The target was a DUF370 domain-containing protein from Bacillota.

Target sequence: MFLHLGGEIAVHSSEVIAILDIESTLKSKDSKAFLKICKEKGFIHKITNEEPRSFVITEKQEHLAKSGNRIRKLVIYYSPISAPTLQKRAAFIPE

Starting minibinder: GKPLISKPIEVPAGPNAKATVLSIIRDGDIVTIFWKEEVINKKGKILTRYRHVDLEVEDDEEEELVELAPLLAKLTAQNWAQLQ

Backbone model:
């Protein structure tokens, strides 16, 4: 089951940890600190050049090239779609 | 792996949520953050879940990841509480 985030990007619903509103997030000191660190570490993927309205925290399963082990990598998407809209869509997706 | 915290970090996440960073383990170029979330649903029942993510690191940037972990745990617990 896939959740579309805009810009032809979709994530599997099971990979979604959180869907958060950008404006309300920027009002919180802790949330600003979180995004600052994620931006500096390169964990954030911009979907479009449009102004982001939400960010979606995901855990992506990947294989490490060296060992082949599976990891649950933190990936954060900036989406032009609002958090309430994405949360509504996610609520209609069966687990 | 090398533990990056000596004890769990309890993180308040609002009136209906709490998170606990249980451990942060570095193994080579991978840091893994383990945390627990406890939320109260609309019926007043306490729900618990455990989560982890892996982060690729390049240098000795461990301090920033130790700062990140409680922020991540808080945000995910708050979000989960809103969905309950």
């Amino acid at each position: 089951m896939f959740l579309h985030l805009g810009g032809e990007i979709a994530v599997h619903s099971s990979e979604v940890i959180a869907i958060l509103d950008i404006e309300s997030t920027l009002k919180s000191k802790d949330s600003k600190a979180f995004l600052k660190i994620c931006k500096e570490k390169g964990f954030i993927h911009k979907i479009t050049n449009e102004e982001p309205r939400s960010f979606v925290i995901t855990e992506k399963q990947e294989h490490l090239a060296k060992s082949g082990n599976r990891i649950r990598k933190l990936v954060i998407y900036y989406s032009p779609i609002s958090a309430p809209t994405l949360q509504k869509r996610a609520a209609f997706i069966p687990e | 792996g090398k533990p990056l915290i000596s004890k769990p970090i309890e993180v308040p996440a609002g009136p209906n949520a709490k998170a606990t960073v249980l451990s942060i383990i570095r193994d080579g170029d991978i840091v893994t953050i383990f945390w627990k979330e406890e939320v109260i649903n609309k019926k007043g029942k306490i729900l618990t879940r455990y989560r982890h993510v892996d982060l690729e690191v390049e240098d000795d940037e461990e301090e920033e990841l130790v700062e990140l972990a409680p922020l991540l745990a808080k945000l995910t617990a708050q979000n989960w509480a809103q969905l309950q």

Every structure and effect reported here came from a computed prediction, not a measurement.

Trial 1 made L55Y in the binder's fourth strand, where leucine lay against target F43 and L74. Predicted affinity came out behind that of the starting design. Tyrosine kept both partners, but binder V53 and D54 lost their packing and backbone hydrogen bond, respectively, with target L74. The larger ring probably disturbed the strand pairing.

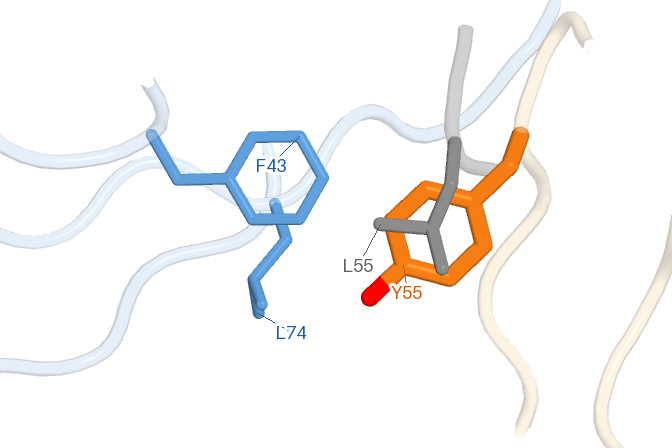
L55Y beside target F43 and L74, with the old side chain gray, the new one orange and target residues blue. Each close-up shows one of several predicted models, with close polar atoms joined by dashes; only those that persist from model to model count as bonds in the text.

Trial 2 made L72E in the binder's first helix, where leucine touched target F34 and I57. With this mutation, the binder was predicted to bind far less strongly. No reliable pose emerged, plausibly because burying a charge among hydrophobic side chains is costly.

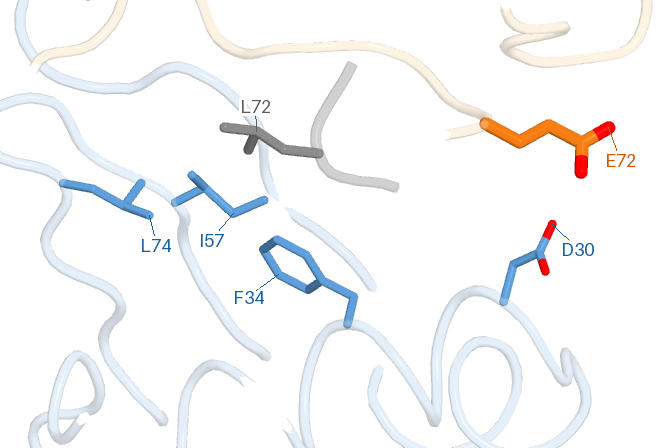
L72E laid onto the earlier pose, with target D30, F34, I57 and L74.

Trial 3 combined E64L/L71F/L72V along that helix. E64 had paired with target K41, L71 had touched target D30, A33 and F34, and L72 had met target F34 and I57. The computed consequence for binding was a large loss. The binder could not be placed with confidence, and no single mutation could be blamed.

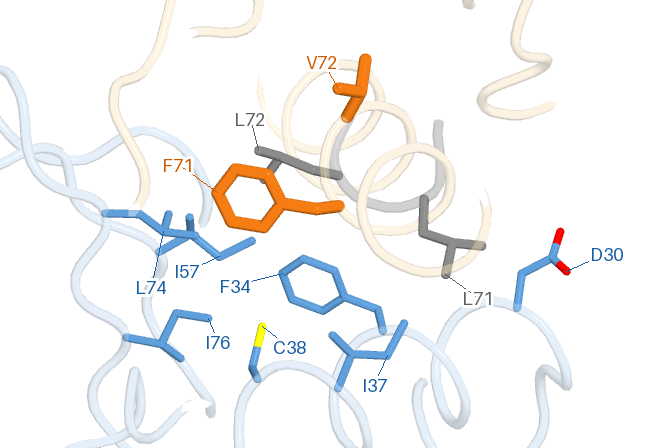
L71F/L72V laid onto the earlier pose, with target residues including F34, I37 and I57.

Trial 4 made E64K, replacing a glutamate that formed a salt bridge with target K41 but sat near the negative target E40. The prediction classed it as affinity-enhancing, and it became the current lead. Lysine bridged to E40, so turning that repulsion into attraction probably outweighed losing the K41 bridge.

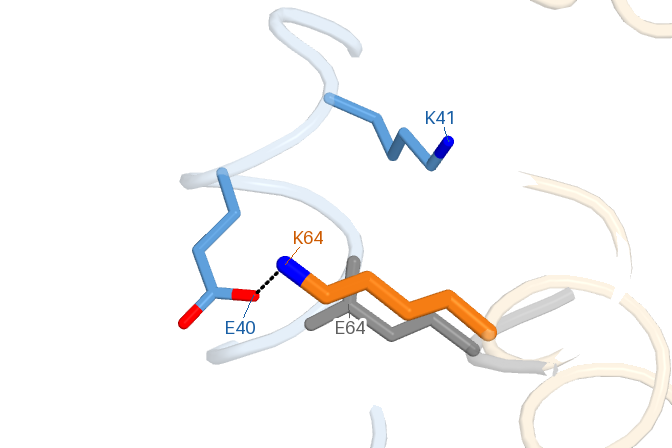
E64K with target E40 and K41.

Trial 5 made L55W, returning to the strand leucine beside target F43 and L74. This binder was expected to bind far less avidly than the current lead. Tryptophan reached both residues, but binder D54 lost its backbone bond to target L74, and binder E56 its salt bridge to target K73. As with tyrosine, bulk seemed to pry the strands apart.

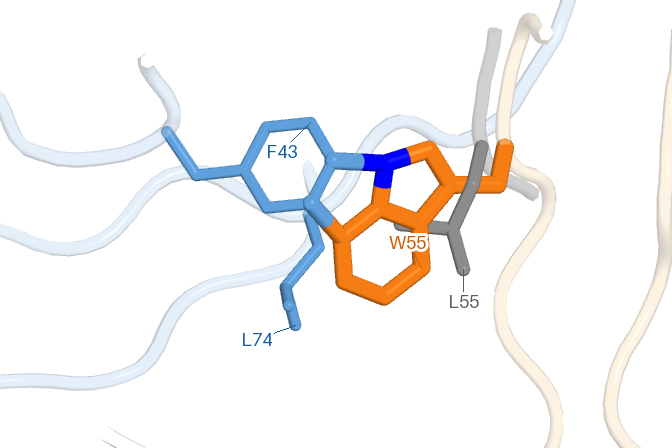
L55W with target F43 and L74.

Trial 6 made D54N in the same strand. Aspartate had rested on target I71 and R72 and paired through its backbone with target R72 and L74. Modelled affinity fell behind the current lead's. Asparagine only grazed target E59, R72 and K73, suggesting that even a similarly shaped side chain could unsettle the pairing in this background.

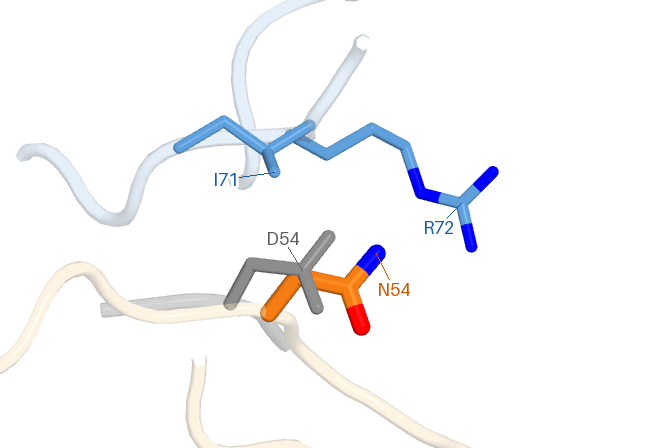
D54N with target I71 and R72.

Trial 7 combined R51I/L72A/N79V. Strand residue R51 had touched target I17; in the helix, L72 had touched target F34 and I57, while N79 had met target A18 and L20 and hydrogen-bonded to the target's I19 backbone. Bearing these mutations, the binder was predicted to bind far more weakly. Isoleucine kept I17, but alanine lost I57 and valine lost the hydrogen bond. Either loss might have mattered, though neither was isolated.

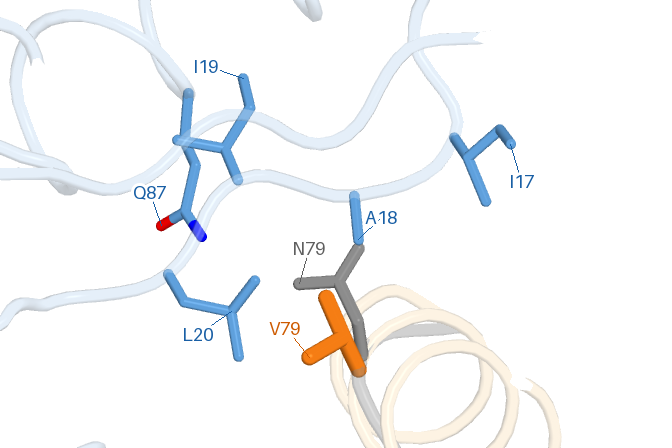
N79V with target I17, A18, I19, L20 and Q87.

Trial 8 made L71Y, where the helix leucine lay against target D30, A33 and F34. The result was a loss in predicted binding. Tyrosine kept those partners and added target I37, while binder I30 lost touch with target L64. The larger, more polar side chain may have shifted the binder.

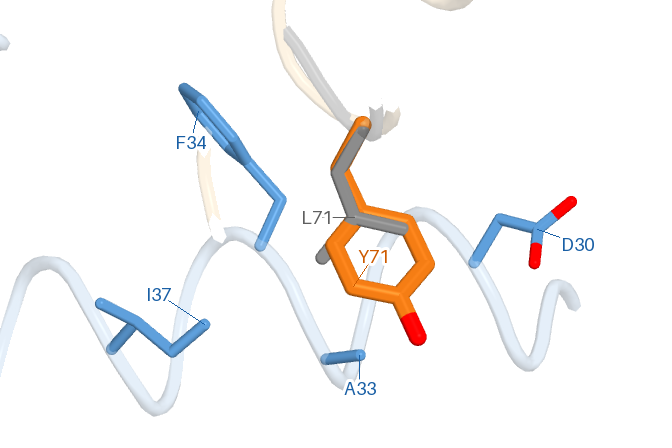
L71Y with target D30, A33, F34 and I37.

Trial 9 combined E61R/L65H/N79H. Loop residue E61 had formed a salt bridge with target K41, which helix residue L65 only brushed, and N79 had engaged target A18, I19 and L20. The prediction classed the set as strongly affinity-reducing. No dependable pose remained; arginine might have repelled K41, but the individual effects were inseparable.

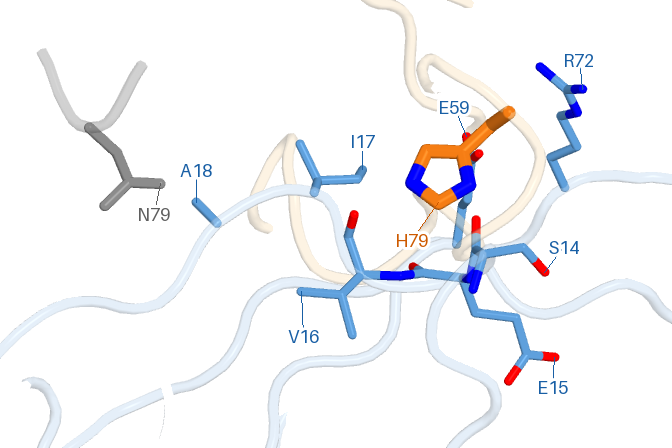
N79H laid onto the earlier pose, with target residues including V16, I17 and A18.

Trial 10 made D54K at the aspartate whose backbone paired with target R72 and L74. The variant was expected to bind less avidly than the current lead. Lysine scarcely reached target R72 and K73, and binder E56 lost its bridge to K73. Charge repulsion may have contributed, although neutral asparagine had also lost the pairing.

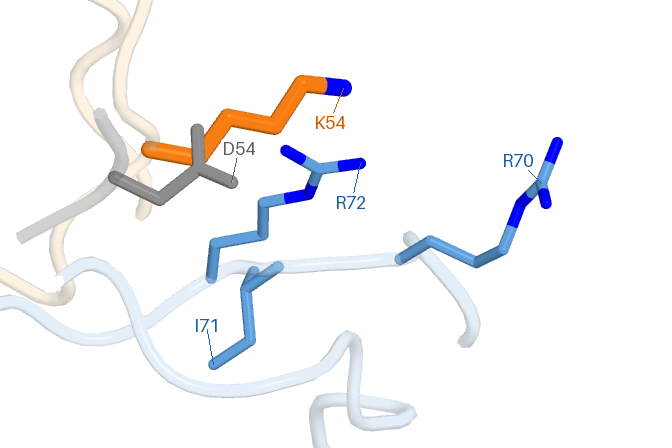
D54K with target R70, I71 and R72.

Trial 11 made H52R, where the strand histidine leaned on target R72. Predicted affinity came out ahead, and the variant became the current lead. The new arginine sat near that same positively charged residue, so the contacts did not explain the gain.

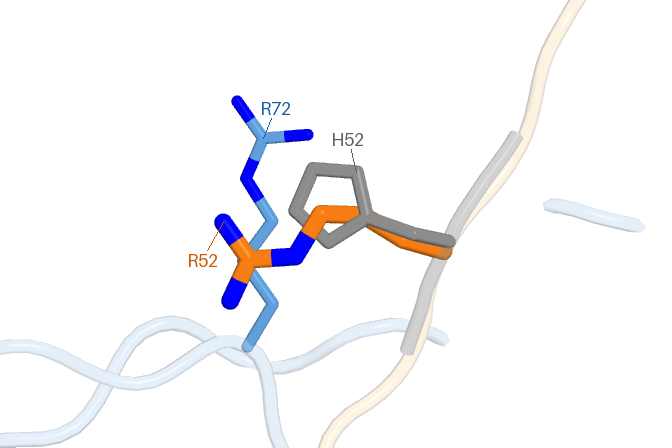
H52R with target R72.

Trial 12 combined D54N/E56I/N79F. D54 had paired with the target strand, E56 had bridged to target K73, and N79 had engaged target A18, I19 and L20. With these mutations, the binder was predicted to bind more strongly, and all three were carried forward.

Asparagine now preserved the backbone pairing, and isoleucine lay against target I71 and K73. Phenylalanine gave up the hydrogen bond to I19 but spread across target I17, A18, I19, L20, Q87 and F92. Binder D59 also gained a salt bridge to target K41. Broader hydrophobic packing was a likely reason, though neither E56I nor N79F was tested alone.

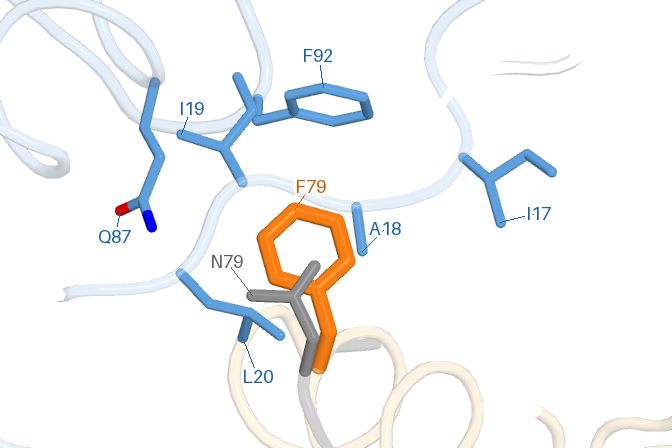
N79F with target I17, A18, I19, L20, Q87 and F92.

Trial 13 made K74S, replacing a helix lysine that bridged to target D30. Computed binding showed little difference, and the current lead stayed. Serine made no consistent target contact, suggesting that the salt bridge had contributed little.

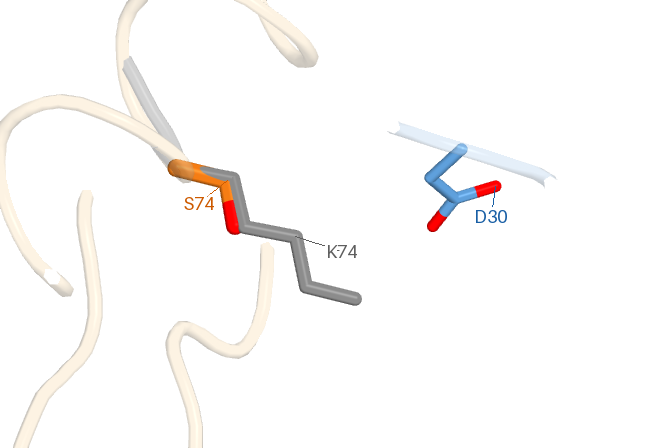
K74S with target D30.

Trial 14 made N54D, reverting the residue that touched target I71 and R72 and paired with the target strand. The prediction classed it as roughly affinity-neutral, so asparagine stayed. Aspartate made the same contacts. This implied that trial 12 owed its gain to E56I, N79F or both, and that the effect of D54N depended on the surrounding sequence.

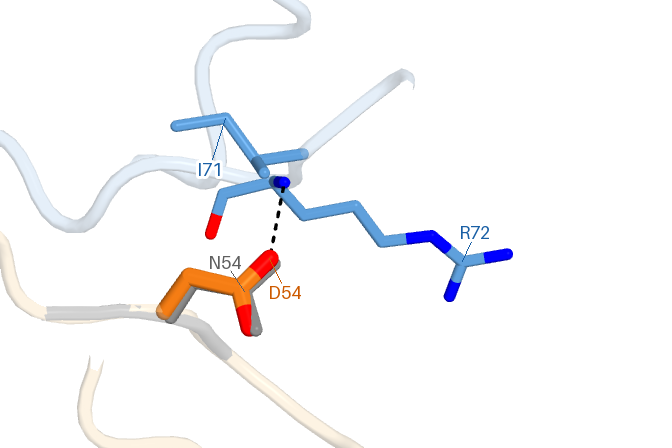
N54D with target I71 and R72.

Trial 15 made L75T, where the helix leucine met target L20 and F34. The variant was expected to bind about as avidly as the current lead, which was retained. Threonine only skimmed target L20, F34 and I57, so close packing here appeared dispensable in this background.

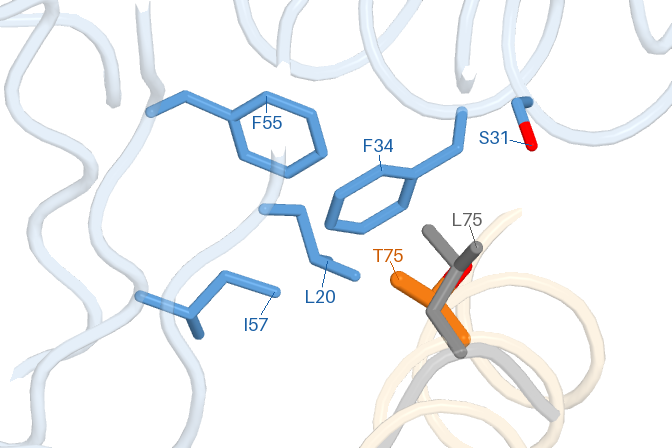
L75T with target L20, S31, F34, F55 and I57.

Trial 16 made V53I, where the strand valine touched target L74. Predicted affinity came out about even with the current lead's, and valine stayed. Isoleucine kept L74 and reached target E59, but a nonpolar contact with a charged residue probably added little.

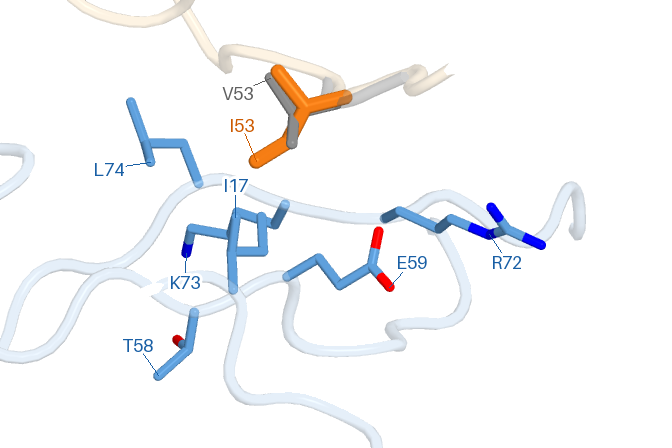
V53I with target residues including E59 and L74.

The best design was that of trial 12, carrying H52R/D54N/E56I/E64K/N79F. It had a confidently modelled interface and was predicted to bind far more strongly than the start.

Final minibinder: GKPLISKPIEVPAGPNAKATVLSIIRDGDIVTIFWKEEVINKKGKILTRYRRVNLIVEDDEEEKLVELAPLLAKLTAQFWAQLQ

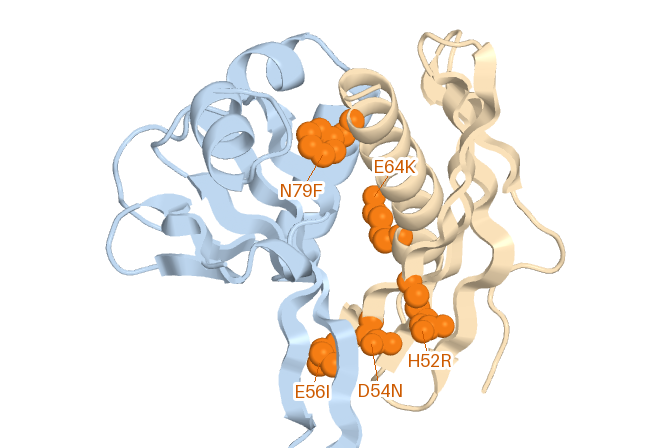
The final complex, with the target pale blue, the binder pale orange and side chains that differ from the start as orange spheres.

Overall, the predictions favored a binder that paired a strand with the target and laid a hydrophobic helix face around target F34. On the strand, they favored backbone bonds from binder position 54 to target R72 and L74, with aspartate or asparagine serving equally in the final background. Leucine suited binder positions 55, 71 and 72. Isoleucine at 56 and phenylalanine at 79 were favored together, the ring covering the patch around target I17, L20 and F92.

Among the binder's charges, the predictions preferred lysine at 64, near target E40, and arginine at 52 for no evident reason. Positions 53, 74 and 75 tolerated the mutations tried. The predictions argued against large aromatics at 55, tyrosine at 71, lysine at 54 and glutamate at 72. Smaller residues at 72 were also suspect, though tested only in combinations.